# A nanobody against a Spirochaetales DRTGG domain

A valine projects from a helix of this DRTGG domain-containing protein, from a Spirochaetales bacterium, and the starting nanobody surrounds it with framework and CDR residues. Every structure here is a modelled complex, and every binding outcome is a prediction drawn from those models rather than a measurement.

Target: MGVKITLQKVLETLEAESLIPDAPLERTLEYACASDLMSDVLTFSRPKSILLTGLVTPQTVRTAEVADLLAVCFVFGKEPTGETIRLAKETGIPLFRTPYSLFTASGMLYALGITSCRDSK

Starting nanobody: QVQLQESGGGLVQAGGSLRLSCAASGNISSRSFMGWYRQAPGKEREFVAGISSDGYTRYADSVKGRFTISRDNAKNTVYLQMNSLKPEDTAVYYCAVALIDRATHWIEDPYWGQGTQVTVSS

Folding the sequences together gives this model.
């Protein structure tokens, strides 16, 4: 049972920078998935989740599209490639980045009451 | 190259059922994620359901409890059983396949079908 939190509140908590204009700040989310392995994101994430990841390549955006993710937030302040940004604009996937590590960012969202992705059981 | 063929769409009364199929042909890698998406006129395409090669399923909230996704790995086919259909389910339904490299876990660009029309009348 998760708490629904606005994307704006999530981004403020993560001190996140938007990499694409016109982020849908008013949308709410309940789920997050944190992983650098996109096959696990496809399998275990929930629709409309925010993805926390260090993988800044275009495949992350393709994964978000197929998995129906709400947004992607890159950790460690990583800058995505130009191709990744271009694809995100084409597919309508909001991109952000946070200075925090994957573990820290995950813990911050967990403390807000956001529910993690599906466990393997 | 992967080619996708959807079938099973049609016209049905509210409360009725339909079963969609999507057969994938060509070279399917050892692992894949298969999904159903839909687009109603004037709306953006939305996720409906997805299934991993391991059998993990995912559903949009709007269809949870009414729709069931399944797959037959031997036939490279994914199915969508749609029960208790509502007029709001009217859309073109698309199949998609994302191939996963078994050794590296990289995701290839997804393949999309041409779509099949589902119309639910009240």
């Amino acid at each position: 049972m998760g708490v629904k939190i606005t994307l704006q509140k999530v981004l403020e908590t993560l001190e996140a920078e938007s990499l694409i204009p016109d982020a849908p700040l008013e949308r709410t989310l309940e789920y997050a998935c944190a992983s650098d392995l996109m096959s696990d994101v496809l399998t275990f994430s929930r629709p409309k989740s925010i993805l926390l990841t260090g993988l800044v390549t275009p495949q992350t955006v393709r994964t978000a599209e197929v998995a129906d993710l709400l947004a992607v937030c890159f950790v460690f302040g990583k800058e995505p490639t130009g191709e990744t940004i271009r694809l995100a604009k084409e597919t309508g996937i909001p991109l952000f980045r946070t200075p925090y590590s994957l573990f820290t960012a995950s813990g911050m969202l967990y403390a807000l009451g956001i529910t993690s992705c599906r466990d393997s059981k | 190259q992967v080619q996708l063929q959807e079938s099973g769409g049609g016209l049905v009364q509210a409360g009725g059922s339909l079963r969609l199929s999507c057969a994938a042909s060509g070279n399917i890698s050892s692992r894949s994620f298969m999904g159903w998406y839909r687009q109603a006129p004037g709306k953006e395409r939305e996720f409906v359901a997805g299934i991993s090669s391991d059998g993990y399923t995912r559903y949009a909230d709007s269809v949870k409890g009414r729709f069931t996704i399944s797959r037959d790995n031997a036939k490279n086919t994914v199915y969508l059983q749609m029960n208790s259909l509502k007029p709001e389910d009217t859309a073109v339904y698309y199949c998609a396949v994302a191939l996963i490299d078994r050794a590296t876990h990289w995701i290839e660009d997804p393949y999309w079908g041409q779509g099949t029309q589902v119309t639910v009348s009240s």

Numbering is sequential along each chain, with no antibody scheme. The valine is target V66, met by binder F33, Y37, A98 and P110. CDR2 lies near target T43 and S45, while CDR3 stretches from target L37 to R62. All mutations are in the binder, and each candidate is compared with the parent sequence, the best design up to that point.

## CDR3 and the neighboring arginine of CDR2

With R58V+W106S+P110E, predicted affinity is far lower. The candidate has no reliable placement, so only the old contacts can guide us. Binder R58 hydrogen-bonds to the backbone of target S45 and A67, which valine's side chain cannot do. Binder W106 lies against target T57 and Q59, and P110 against target R62 and V66. Any of the three changes could contribute.

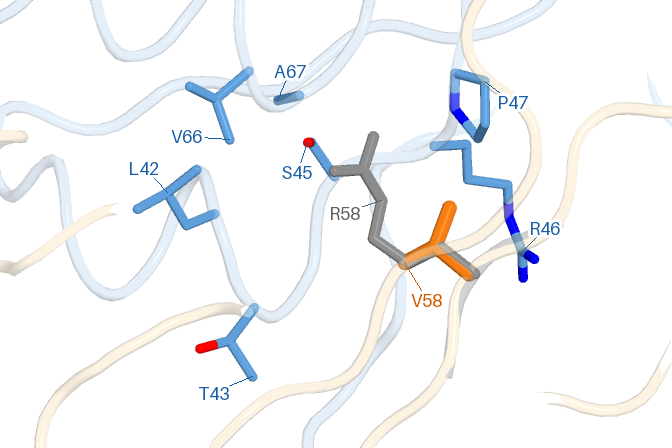
R58V laid onto the earlier pose near target S45, P47 and A67, with the old side chain gray, the new one orange and target residues blue. Only one of the repeated predictions is pictured each time, with dashes for its possible hydrogen bonds; the discussion ignores those that don't recur across predictions.

W106Q alone makes the modelled interaction stronger. The tryptophan's contacts with target T57 and Q59 give way to hydrogen bonds from glutamine to the backbone of target D36 and M38. Binder H105 also gains backbone-to-backbone bonds with target M38 and S39, although its earlier bond to S39 and some nearby packing are lost. This stretch of exposed backbone seems to suit a slender amide better than a large ring. Q106 is carried forward.

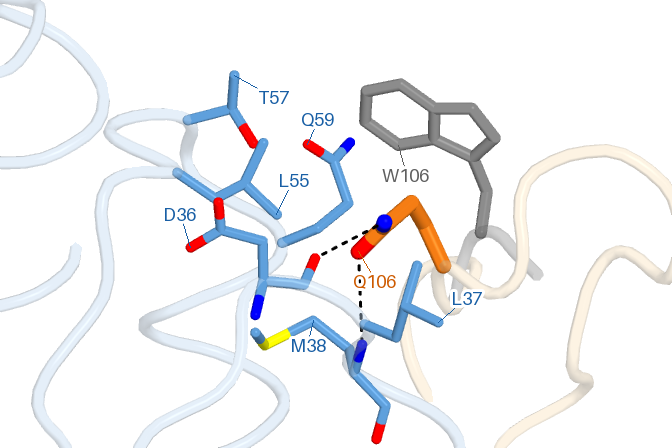
W106Q with target D36, M38, T57 and Q59.

The predicted effect of I107V+P110T is positive. Binder I107 touches target L42, R62 and T63, whereas the shorter valine settles against M38 and L42. Threonine keeps the proline's contacts with target R62 and V66. In the framework, binder E44 gains salt bridges to target R27 and K48, and the backbone of binder F47 bonds to target D68. A small reseating of the nanobody may explain the gain, and both mutations join the parent sequence.

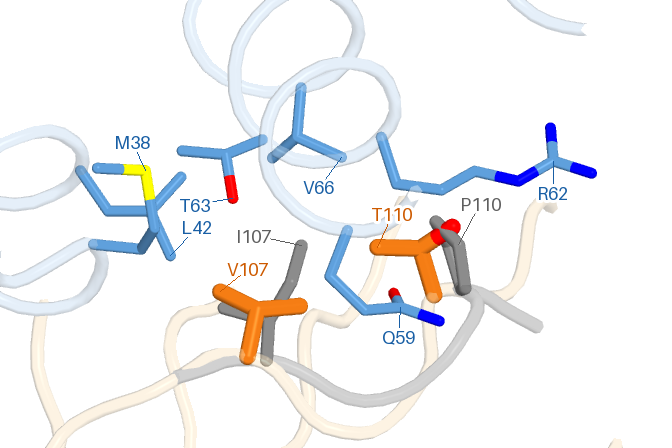
I107V+P110T with target M38, L42, R62, T63 and V66.

R58L+H105F+Q106R is predicted to destabilize the complex severely. No dependable pose emerges. Leucine cannot reproduce the bond from binder R58 to the backbone of target S45, and arginine may be too long for the glutamine's place beside target D36 and M38. The part played by phenylalanine at 105, formerly a histidine against target L37, cannot be separated out.

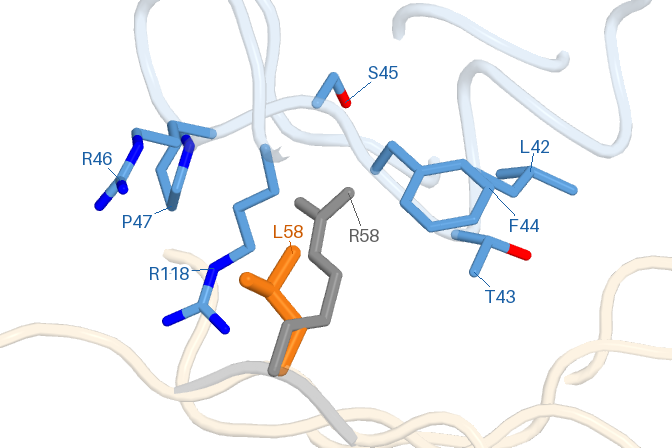
R58L laid onto the earlier pose near target T43, S45 and R118.

The modelled interaction also gets much weaker with Y56L+R58L+Q106L. Binder L56 still meets target T43, but L58 gives up the S45 backbone bond and rests against target R118. Binder L106 trades its bonds to target D36 and M38 for contact with L55 and Q59, and a bond from the binder's H105 backbone to target S39 disappears. Nonpolar contact appears to be a poor substitute for these hydrogen bonds.

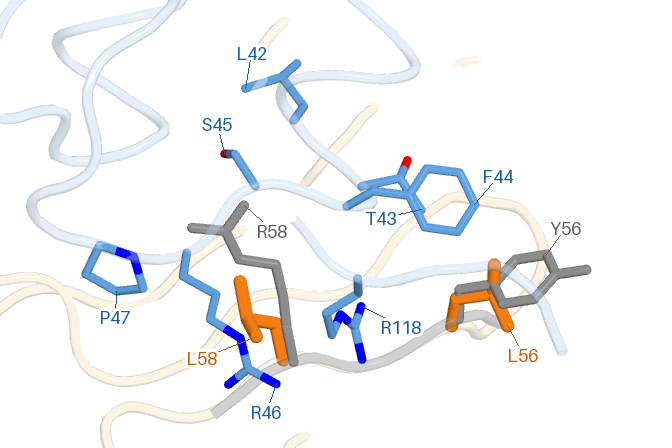
R58L and Y56L near target T43, S45 and R118.

## The hydrophobic patch and the CDR3 backbone

For F33Y+R102S+H105K, predicted affinity is higher. The contacts do not explain why. Binder Y33 covers target L42 and V66 as phenylalanine did, and position 102 has no persistent partner before or after. Binder K105 preserves the histidine's contact with target L37 and its backbone bonds to S39. All three mutations are kept.

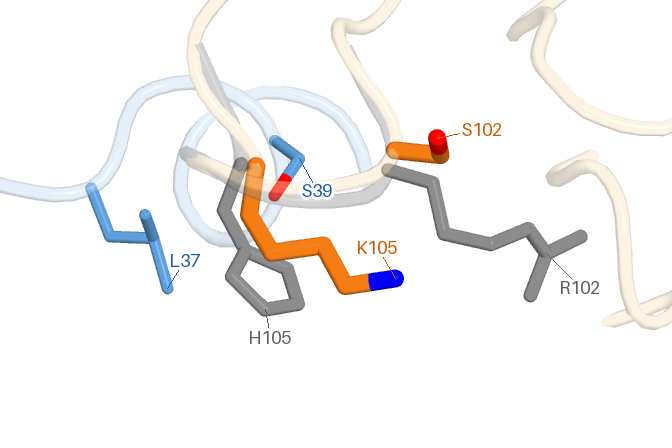
H105K and R102S, with target L37 and S39.

Y33S+K105M has a strongly negative predicted effect. Binder M105 retains the contact with target L37 and the backbone bonds to S39. Serine at 33, however, loses target V66 and only grazes L42. Uncovering that hydrophobic pair is the likelier cause, though neither mutation is tested alone.

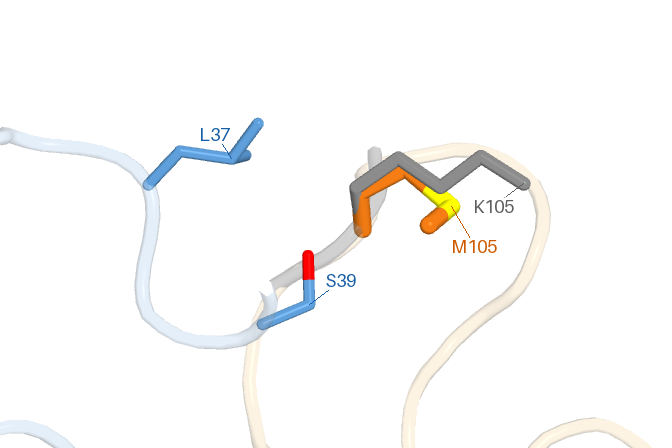
K105M beside target L37 and S39.

E108I leaves predicted affinity essentially unchanged. Glutamate and isoleucine both just brush target Q59, so swapping charge for a hydrocarbon seems to matter little at this peripheral position. The parent sequence keeps E108.

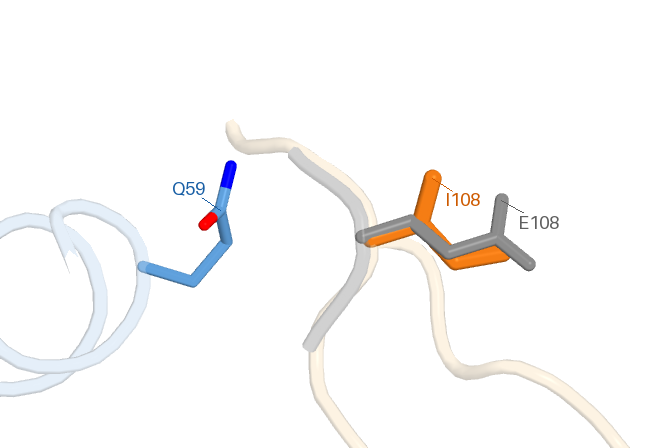
E108I beside target Q59.

## CDR2 and the flanks of the site

R58D+V107P makes the modelled interaction far weaker. The nanobody adopts a different pose, with D58 at target K4 and T28, and P107 skimming target K9. In the parent sequence, whose R58 partners shift somewhat between models, the arginine bonds to the backbone of target T43 and F44 while V107 meets target M38 and L42. Aspartate removes a like-charge pairing with target R118 but cannot donate those bonds, and proline may distort CDR3.

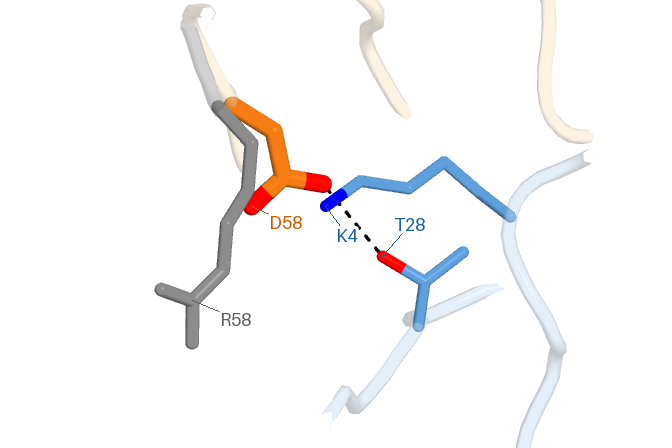
R58D with target K4 and T28, the old binder laid onto the new pose.

Predicted affinity is much lower for S52R+T104N+E108G. The model cannot place this candidate with confidence. The original residues only skirt target T43, L37 and Q59, respectively, so lost contacts explain little. Arginine might crowd the interface, or glycine might loosen CDR3.

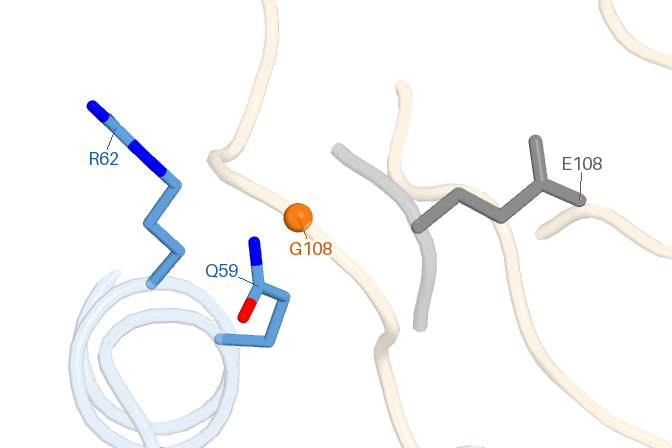
E108G laid onto the earlier pose near target Q59 and R62.

Y33M+S52V+Y56V is predicted to destabilize the complex. Methionine at 33 keeps target V66 but loses L42, and valine at 52 stays as marginal to target T43 as serine was. Binder V56 retains T43 but gives up the tyrosine's contact with target F44 and its hydrogen bond to R118. Losing the reach of both aromatic rings is a plausible cause.

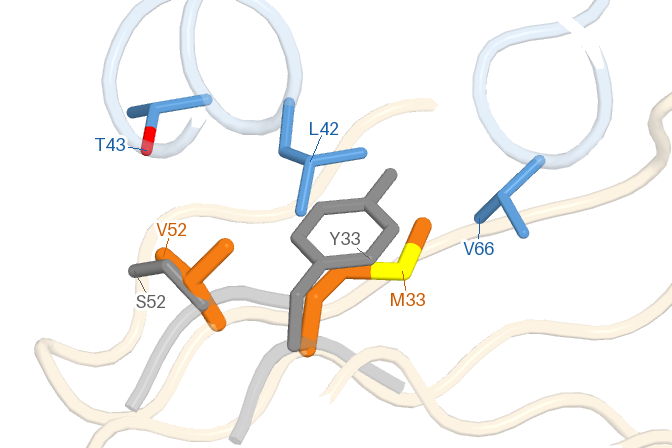
Y33M and S52V with target L42, T43 and V66.

With V107F, the modelled interaction gets weaker. The ring keeps target M38 and reaches Q59 and R62, but leaves L42. Although binder S52 gains contact with target T43, both salt bridges from binder E44 vanish, as does the bond between binder F47 and target D68. These framework contacts arrived with I107V+P110T, which suggests that bulk at 107 shifts the whole nanobody.

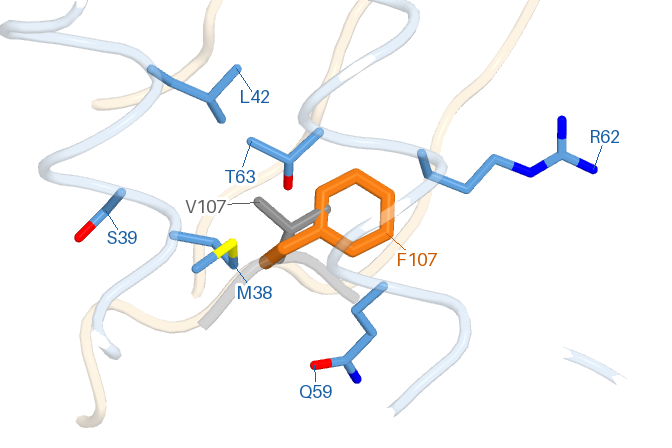
V107F among target M38, L42, Q59 and R62.

S32N+S52N+E108I is predicted to stabilize the complex. Asparagine at 52 turns a glancing contact with target T43 into a hydrogen bond, presumably through its longer reach. Position 32 remains without a regular partner, I108 still only brushes target Q59, and binder V107 loses target L42. Since E108I was neutral alone, N52 is the likeliest contributor, though it is not isolated. All three enter the parent sequence.

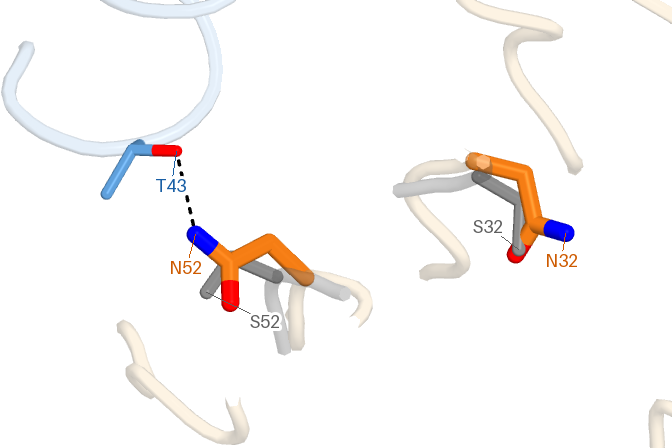
S52N and S32N, with target T43.

## Around target L42 and V66

The predicted effect of Y56F+I100W+T110L is sharply negative. Yet local contacts grow: binder F56 adds target F44, R118 and S120 to T43, and W100 adds target L42 to S39. Binder L110 keeps target R62 and V66. The bond from binder F47 to target D68 is lost, hinting that the larger residues at 100 and 110 disturb the framework's seating.

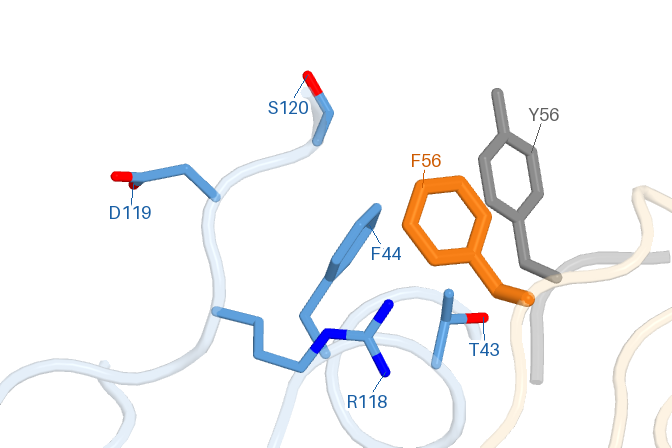
Y56F near target T43, F44, R118 and S120.

Y33F+Y56L+A98Q gives a far lower predicted affinity. Binder F33 and L56 keep the tyrosines' partners. Where alanine hardly reached target L42, glutamine presses against L42 and V66 and hydrogen-bonds to T63. Meanwhile binder R58 loses target T43 and binder T110 loses target V66, so the glutamine may be wedging into a space that is already well filled.

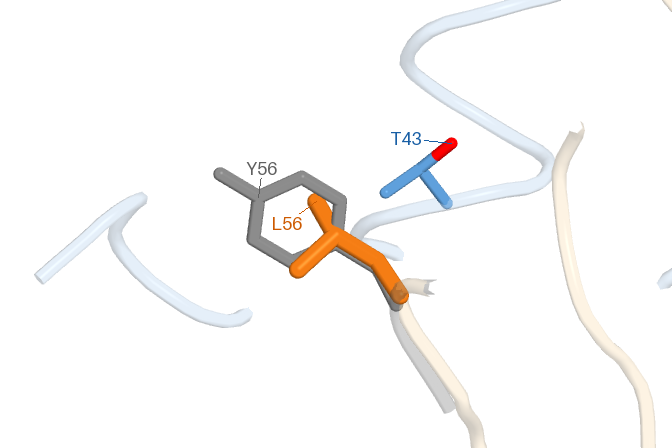
Y56L beside target T43.

R58L+A98I+K105Y likewise weakens the modelled interaction greatly. Binder L58 contacts target R118 in place of the arginine's bonds to the backbone of L42, S45 and A67. Binder Y105 keeps its backbone bonds to target S39 but loses L37. Binder I98 meets target L42 and V66, and V107 gains target Q59, while T110 loses target R62 and framework W112 loses target V66. Missing hydrogen bonds and crowding could both contribute.

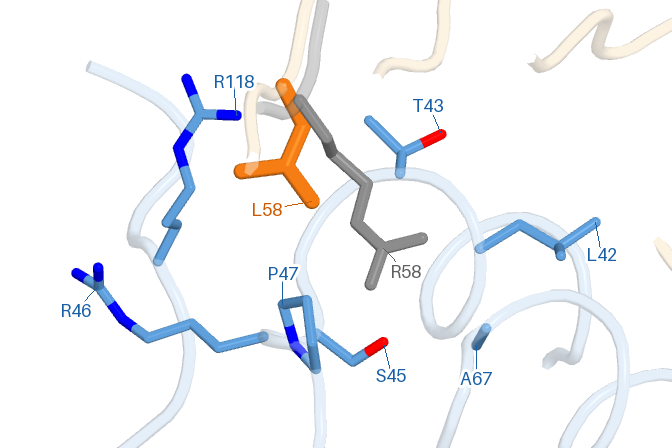
R58L near target L42, S45, A67 and R118.

## CDR3 along target D36 to S39

Y33L+Q106K+V107H is predicted to be strongly destabilizing. With no trustworthy pose, the new contacts are unknown. The candidate removes the ring over target L42 and V66, replaces the amide bonded to target D36 and M38, and puts a larger, polar residue against M38. Each is a plausible cost.

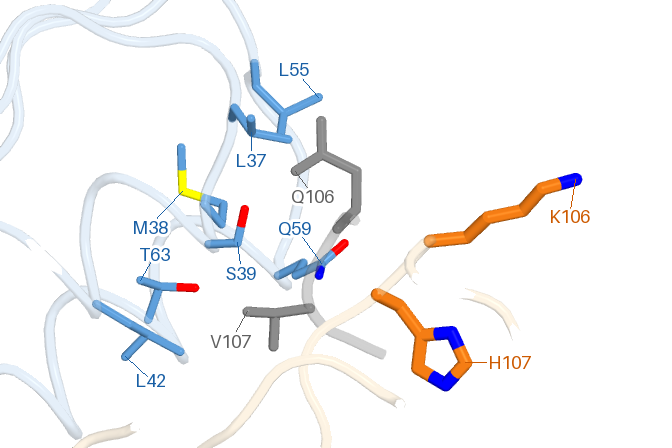
V107H and Q106K near target L37, M38, S39 and L42.

For S29P+Q106F+T110S, predicted affinity is lower. Position 29 has no lasting target contact either way. Phenylalanine at 106 loses the bonds to target D36 and M38 and finds no stable replacement, while binder K105 loses its backbone pairing with target S39. Serine at 110 only grazes target R62 and V66. CDR3 appears to loosen at both places.

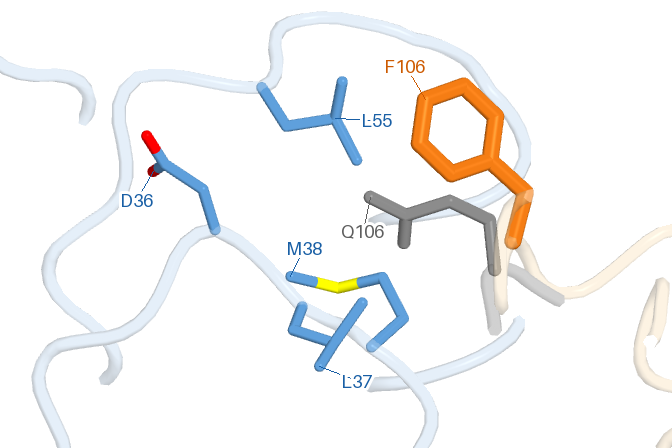
Q106F near target D36, L37, M38 and L55.

## What this target wants

The best design overall carries S32N+F33Y+S52N+R102S+H105K+W106Q+I107V+E108I+P110T. Its predicted binding is far stronger than that of the starting nanobody, and its interface is modelled with confidence.

Final nanobody: QVQLQESGGGLVQAGGSLRLSCAASGNISSRNYMGWYRQAPGKEREFVAGINSDGYTRYADSVKGRFTISRDNAKNTVYLQMNSLKPEDTAVYYCAVALIDSATKQVIDTYWGQGTQVTVSS

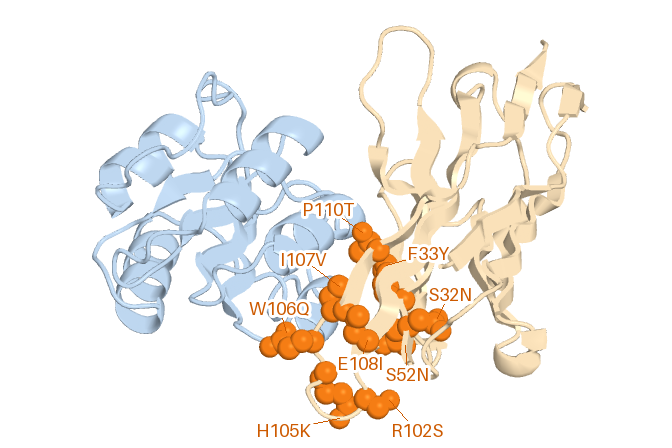
The final complex, with the target pale blue, the binder pale orange and side chains that differ from the start as orange spheres.

The predictions favor a binder that covers a hydrophobic patch and hydrogen-bonds to the backbone on either side of it. Over target L42 and V66, they favor an aromatic residue at binder 33, with a small A98 and a compact T110 nearby. Framework Y37 and W112 complete the enclosure of V66, while binder E44, R45 and F47 engage target R27, E65 and D68, respectively.

On one flank, binder R58 donates bonds to the target backbone, with N52 and Y56 at target T43. Every candidate replacing R58 has much lower predicted affinity, though always alongside other mutations. On the other flank, the predictions favor the amide of Q106 for the backbone of target D36 and M38, and a small hydrophobic V107 against M38. Binder 105 holds target S39 through its main chain, and 108 tolerates either glutamate or isoleucine.

The changes to avoid, on these predictions, are shrinking the ring at 33, replacing the hydrogen-bonding side chains at 58 and 106 with nonpolar ones, and adding bulk at 107 or, less certainly, at 98, 100 and 110. Larger side chains often gain local contacts here while the modelled complex loses others elsewhere.